The binder covered a patch of the YlxP-like protein where helices lie beside a strand. Arginines and lysines lined one side of the patch, glutamates marked the other, and small polar and aliphatic side chains lay between them.

Target sequence: MSIGSLIIEAMIYNAQSLKQKRSVTKSVAARLKQRLNVSIAEINHQDVWQRTEWAIVSVSAEKKQAEKELQKAISILETYNDLEITNITWEWL

The starting binder, an antibody Fv: VH: QITLKESGPTLVKPTQTLTLTCTVSYFSLTNYGINWIRQPPGKALEWLGVIWPDGSTAYNAAFMSRLTITKDNSKNQVVLTMNNMDPVDTATYYCARSSPYLNHHQFPYWGQGTLVTVSS VL: DIQMTQSPSSLSASVGDRVTITCKASQDIDDYLAWYQQKPGKAPKLLIYDGNLRRTGVPDRFSGSGYGTDFTFTISSLQPEDIATYFCQQYYSTPPTFGQGTKLEIK

This is the structural model for those sequences.
Amino acid sequence: MSIGSLIIEAMIYNAQSLKQKRSVTKSVAARLKQRLNVSIAEINHQDVWQRTEWAIVSVSAEKKQAEKELQKAISILETYNDLEITNITWEWL
Amino acid sequence: QITLKESGPTLVKPTQTLTLTCTVSYFSLTNYGINWIRQPPGKALEWLGVIWPDGSTAYNAAFMSRLTITKDNSKNQVVLTMNNMDPVDTATYYCARSSPYLNHHQFPYWGQGTLVTVSS
Amino acid sequence: DIQMTQSPSSLSASVGDRVTITCKASQDIDDYLAWYQQKPGKAPKLLIYDGNLRRTGVPDRFSGSGYGTDFTFTISSLQPEDIATYFCQQYYSTPPTFGQGTKLEIK
């Protein structure tokens, strides 16, 4: 059994309000939950327009499966054109 | 919005060196890799190489003897240098962004491309 | 290098038709495969990645399936604006390699 987590820091370009930021972060969370077996939460910068930090977690019988699920999460984020990932930290249990 | 744009000469003579510049906007070269990919007329795309945020490079073995990719982070520019051009190197040349956080090269963002013709 | 063999090389279909394009890898690439649309004079546009994930903003009529070596790209109901060349790309190993493309025309 492996539990993997990503701590992802990102910039949200062109957000000029918290409402515009939330539109992006809600879309991301919904899409990850729809397409992947992951849990996601914003863990920092909740009140900052152009920044966010997520924790994304996946559990699987094998590390390779959990790692692949988390890499797919990164792939989804990389297709958002108003989002730039600035840091990722991997953690394993 | 994320933008990549290729610039450089459109006509090169055989044996000459090609130099192309990719200028990027709305993201930092300290956070993303830039790839060069070409497409000969009517043929499949060919990956040439990549430069990563830390300045490390990887090249396609078929071209690596003739390729150099360099960058200037402060100018938002990545430069492709390809020596000893031949008419078979006629192609549209693209730059494309890839994530250093993936072990794999999918390309969600491309420049518009620039056609380079190699002829006498 | 992993070779990507795409079929057919060209295809003519009517508006509303279901269109299927296949891509075969010379070795197992898991699901590390993308599908691109390219219109004349334009850069490729990523439609499908990781085998079956649709990029945000891509219409639902576009889909991908497959795993291992055999992959399928489907347009469920062809529209006039879908005229383009479509190609696959593997990113399982370096160098990433591309299919030769399928030129799609409307009758």

All structures and outcomes here, including every effect on binding, were predicted by computation rather than measured. Numbering runs sequentially along each chain. Binder residues are labelled heavy or light, and unlabelled residues belong to the target. Each candidate was built on and compared with the incumbent, the best design so far.

The first candidate put glutamate in place of heavy Asn31 and arginine in place of light Asn52, and predicted affinity decreased sharply. The asparagines had made hydrogen bonds with Glu84 and Arg35, respectively. No reliable structure emerged, but each change set a charge near a like charge on the target, making repulsion a plausible cause.

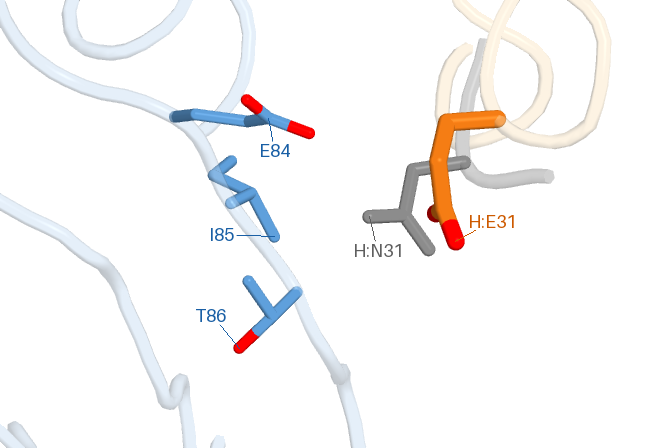
Glutamate in place of heavy Asn31 near Glu84, Ile85 and Thr86, with the old side chain gray, the new one orange and target residues blue. Dashes in these pictures mark polar contacts in a single prediction; the discussion ignores those that don't recur across predictions.

With glycine in place of heavy Tyr26 and arginine in place of heavy His104, predicted affinity was essentially unchanged, and the incumbent stayed. Both positions were peripheral: the tyrosine, like the glycine, only grazed Tyr13 and Glu84, while the histidine brushed Gln71 and the arginine found no lasting partner. Heavy Gln106 lost its hydrogen bond to Ser75 at no evident net cost.

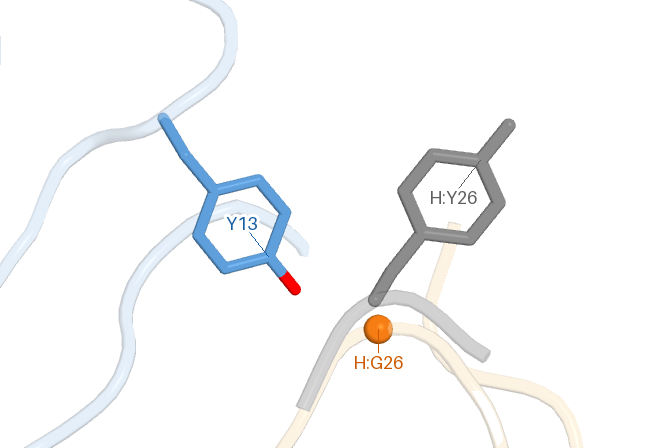
Glycine in place of heavy Tyr26, near Tyr13.

Tyrosine in place of light Asp30 and proline in place of light Arg55 were predicted to destabilize the complex. The aspartate had formed a salt bridge with Lys68, and the arginine had rested against Thr79. The new arrangement was uncertain, so the lost charge, the lost packing or proline's constraint on the loop could each have contributed.

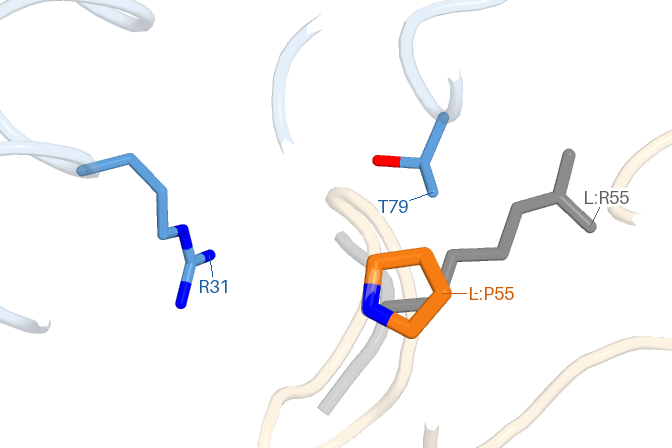
Proline in place of light Arg55, near Arg31 and Thr79.

The next candidate carried serine in place of heavy Leu102 and glutamine in place of light Arg55, and the modelled interface deteriorated greatly. The leucine had lain against Gln71, Ile74 and Ser75, on the same helix where the arginine met Thr79. Serine was probably too small and polar to cover that surface, although the complex could not be modelled with confidence.

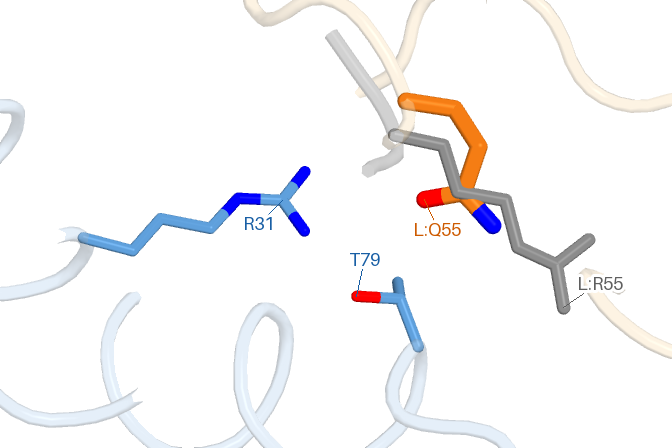
Glutamine in place of light Arg55, near Arg31 and Thr79.

With phenylalanine in place of heavy Leu102 and threonine in place of light Tyr49, predicted affinity decreased. The tyrosine, a framework residue, had covered Ser75, Ile76 and Thr79. Threonine may have left a gap there, or the phenyl ring may have fitted the leucine's site poorly. No dependable structure was available to decide.

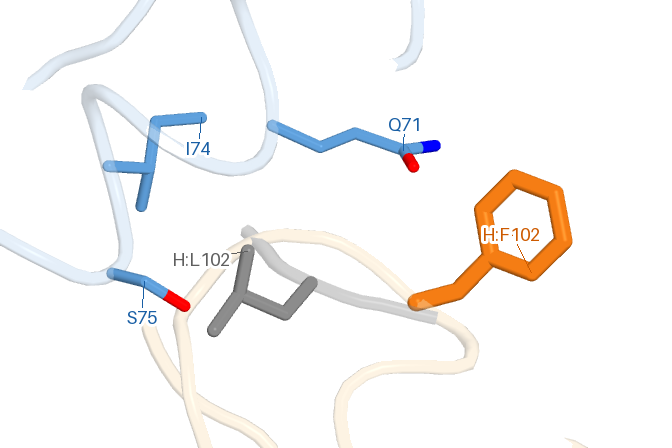
Phenylalanine in place of heavy Leu102, near Gln71, Ile74 and Ser75.

Aspartate in place of heavy Tyr32 came with alanine in place of light Tyr32, and the modelled interface deteriorated. The light tyrosine had only skimmed Lys68 and Gln71, whereas the heavy one had packed against Glu78 and Glu84 and hydrogen-bonded to Glu78 and the Ile85 backbone. The new contacts were unresolved, but a short acidic side chain between two glutamates seemed the likelier problem.

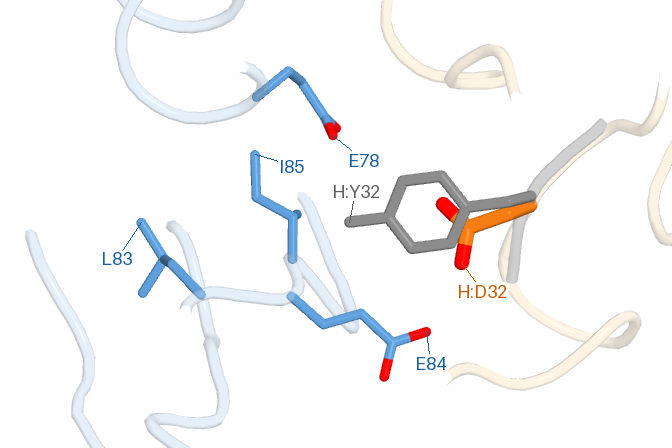
Aspartate in place of heavy Tyr32, near Glu78, Glu84 and Ile85.

With aspartate in place of light Asn52 and glutamine in place of light Arg54, predicted affinity increased, and this candidate became the incumbent. Both positions kept their backbone hydrogen bonds, to Arg35 and Arg31 respectively. The aspartate added a salt bridge with Arg35, while the glutamine removed a positive charge close to it. Together they apparently matched the loop to this basic surface, despite heavy Ile2 losing contact with Asn81.

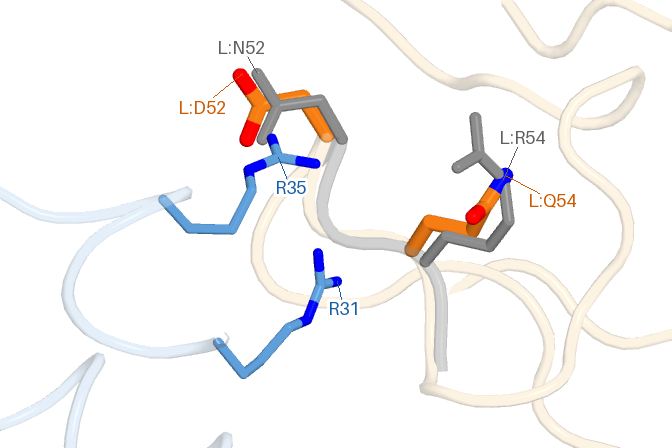
Glutamine in place of light Arg54 and aspartate in place of light Asn52, near Arg31 and Arg35.

Serine in place of heavy Leu102, now with tyrosine in place of light Arg55, was predicted to destabilize the complex severely. The old side chains had packed against Ile74 and Ser75 and against Thr79, respectively, and their replacements could not be placed reliably. Suspicion again fell on the serine, but it was never tested with light Arg55 intact.

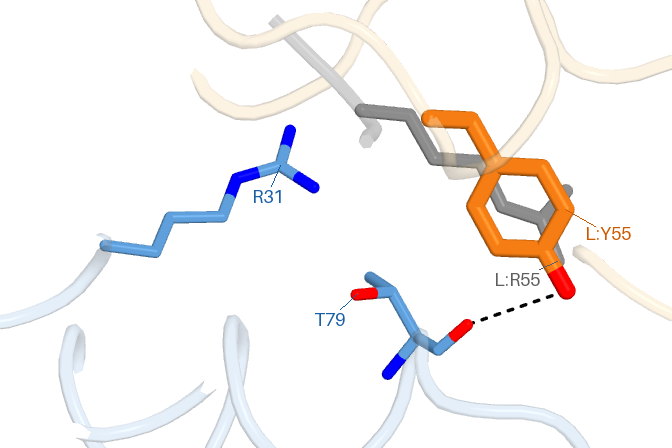
Tyrosine in place of light Arg55, near Arg31 and Thr79.

The next candidate put threonine in place of heavy Tyr32 and asparagine in place of light Asp31, and predicted affinity decreased steeply. The aspartate had formed salt bridges with Lys68 and Lys72, which a neutral amide cannot make. Threonine probably also lacked the tyrosine's reach to the Ile85 backbone, though no clear binding arrangement emerged.

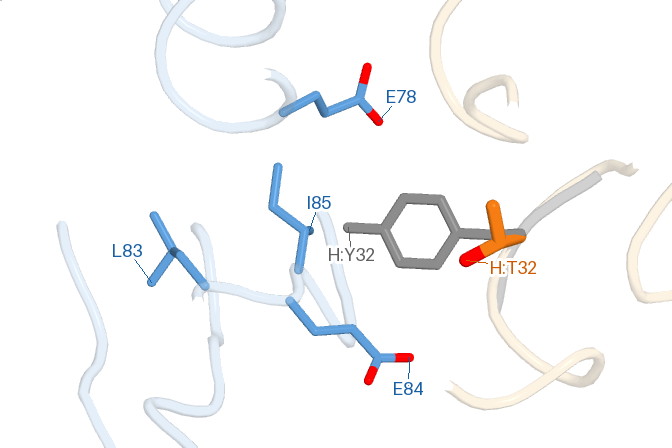
Threonine in place of heavy Tyr32, near Glu78, Glu84 and Ile85.

Another candidate combined lysine in place of heavy Asn31, arginine in place of both heavy Tyr32 and heavy Gln106, and threonine in place of light Tyr49. The modelled interface improved, and all four changes were carried forward. Heavy Arg32 kept the hydrogen bond to the Ile85 backbone and formed a salt bridge with Glu84. Heavy Arg106 likewise kept the bond to Ser75 and paired with Glu78.

The binder also shifted: heavy Arg97 switched from Glu78 to Glu84, and light Asp50 gained a salt bridge with Lys72. Heavy Lys31 and light Thr49 hardly reached the target. The new arginines, supplying positive charge to an acidic patch, were thus the likeliest contributors, although neither was tested alone.

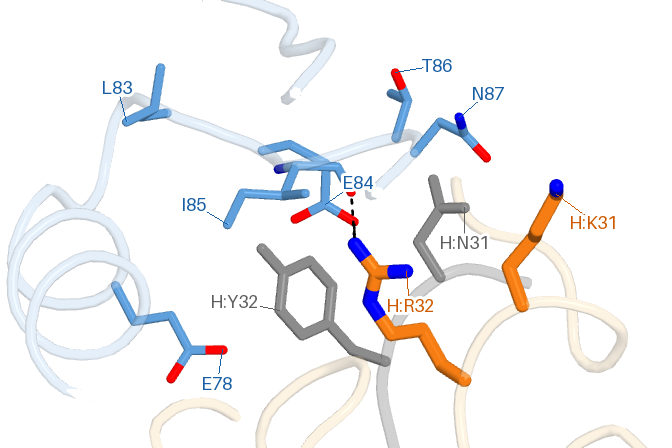
Arginine in place of heavy Tyr32 and lysine in place of heavy Asn31, near Glu78, Glu84, Ile85, Thr86 and Asn87.

Next came histidine in place of heavy Arg97, methionine in place of heavy Pro100, glutamine in place of light Asp50 and glutamate in place of light Leu53. Predicted affinity decreased greatly. The arginine and aspartate had paired with Glu84 and Lys72, the proline had packed against Glu78 and Ile85, and the leucine had covered Arg35, Ile76 and Thr79. With charge pairing and packing both altered, and no trustworthy structure, the loss could not be assigned to one change.

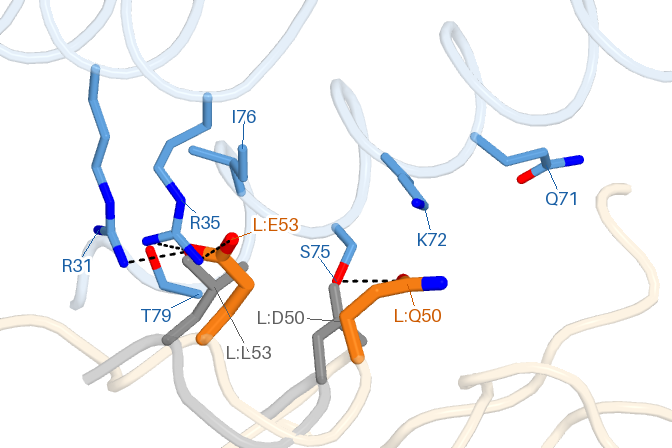
Glutamate in place of light Leu53 and glutamine in place of light Asp50, near Arg35, Lys72, Ser75, Ile76 and Thr79.

Tyrosine in place of light Thr49 and arginine in place of light Gln54 left predicted affinity about level, so neither was kept. The tyrosine packed against Glu78 and Thr79 and hydrogen-bonded to the Glu78 backbone, while the arginine retained the backbone bond to Arg31. Light Asp31 gained a salt bridge with Lys68, but light Leu53 lost its packing against Arg35. Returning positive charge to this basic region may have offset the gains.

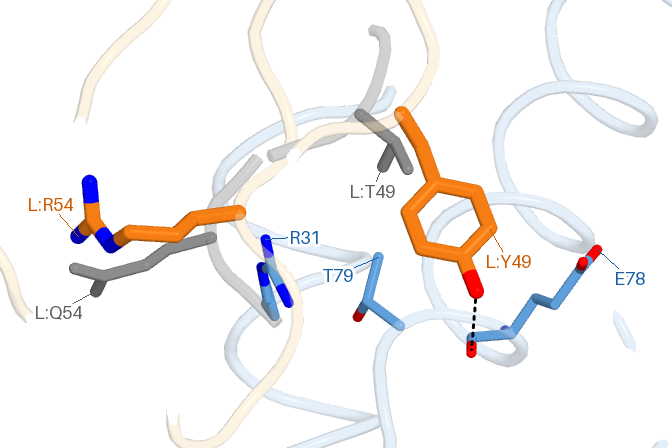
Tyrosine in place of light Thr49 and arginine in place of light Gln54, near Arg31, Glu78 and Thr79.

Tyrosine in place of light Thr49, paired instead with asparagine in place of heavy Lys31, was predicted to stabilize the complex, giving a new incumbent. The tyrosine made the same contacts as in the previous candidate, light Asp31 again reached Lys68, and light Thr56 settled against Thr79. Heavy position 31 scarcely met the target with either side chain, which suggested, without proving, that the ring supplied the gain.

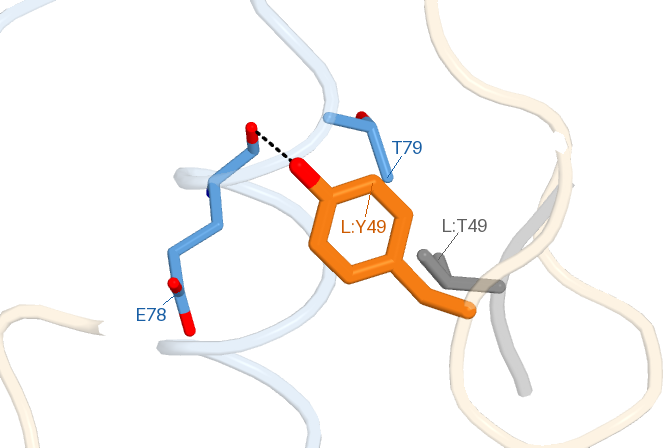
Tyrosine in place of light Thr49, near Glu78 and Thr79.

With tryptophan in place of heavy Tyr101 and leucine in place of heavy Tyr109, the modelled interface improved, and both changes were kept. Heavy Tyr101 had faced Gln71, Ile74 and Trp90. The tryptophan instead lay along the strand from Ile85 to Ile88, and heavy Leu102 regained its packing against Gln71, Ile74 and Ser75. Covering both strand and helix probably outweighed the losses, which included the hydrogen bond from heavy Tyr109 to the Asn81 backbone. Heavy Leu109 made no persistent contact.

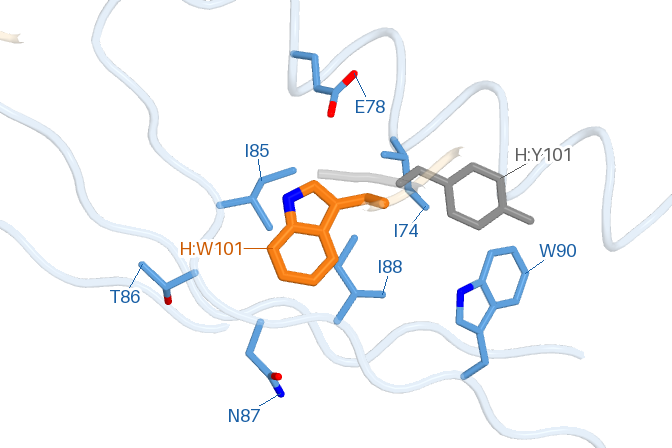
Tryptophan in place of heavy Tyr101, near Ile74, Ile85, Thr86, Asn87, Ile88 and Trp90.

Glycine in place of heavy Ser99 and glutamate in place of light Asp31 were predicted to destabilize the complex greatly. Glycine gave up the serine's hydrogen bond to Glu78, and glutamate paired only with Lys72, whereas aspartate had also held Lys68. Heavy Trp101 lost much of its strand packing too, perhaps because glycine loosened its loop.

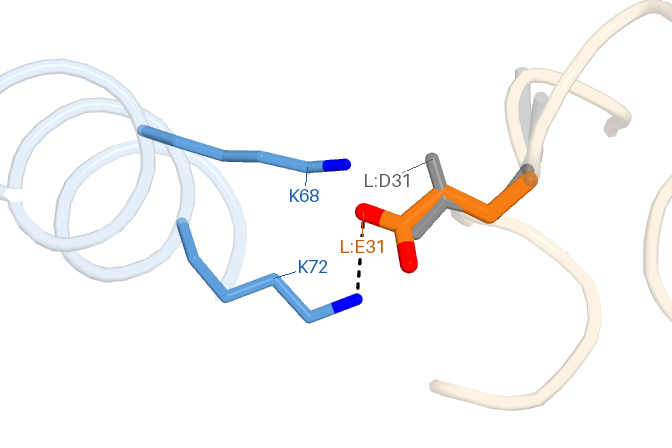
Glutamate in place of light Asp31, near Lys68 and Lys72.

The best design overall was the candidate that introduced heavy Trp101 and heavy Leu109, and its predicted affinity was far above that of the start. Its other differences from the start were heavy Arg32, heavy Arg106, light Asp52 and light Gln54.

Its sequence: VH: QITLKESGPTLVKPTQTLTLTCTVSYFSLTNRGINWIRQPPGKALEWLGVIWPDGSTAYNAAFMSRLTITKDNSKNQVVLTMNNMDPVDTATYYCARSSPWLNHHRFPLWGQGTLVTVSS VL: DIQMTQSPSSLSASVGDRVTITCKASQDIDDYLAWYQQKPGKAPKLLIYDGDLQRTGVPDRFSGSGYGTDFTFTISSLQPEDIATYFCQQYYSTPPTFGQGTKLEIK

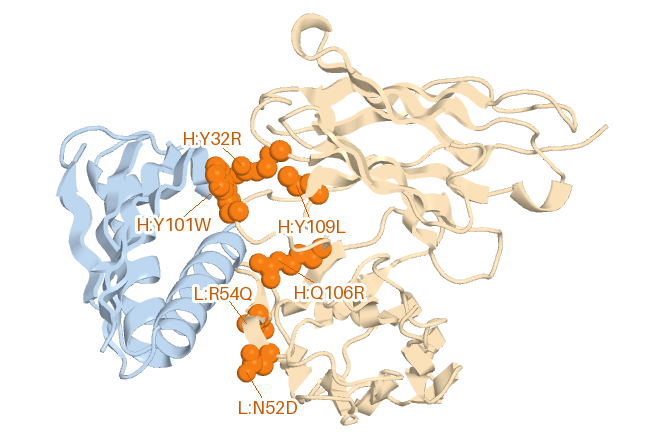
The whole final complex, with the target pale blue, the binder pale orange and side chains that differ from the start as orange spheres.

The predictions favored a binder with charges opposite to the target's on each side of the patch. Arginines at heavy 32, 97 and 106 met Glu84 and Glu78, supported by the hydroxyl of heavy Ser99. Aspartates at light 31, 50 and 52 met Lys68, Lys72 and Arg35, with neutral glutamine at light 54. For packing, they favored a broad aromatic ring at heavy 101 against the strand, and heavy Leu102, light Tyr49, light Leu53 and light Arg55 along the helix. Because changes were always combined, the warnings are inferences: avoid placing like charges together, shortening heavy 32 or 102, removing the hydroxyl at heavy 99, or assuming that a similar residue can replace light Asp31.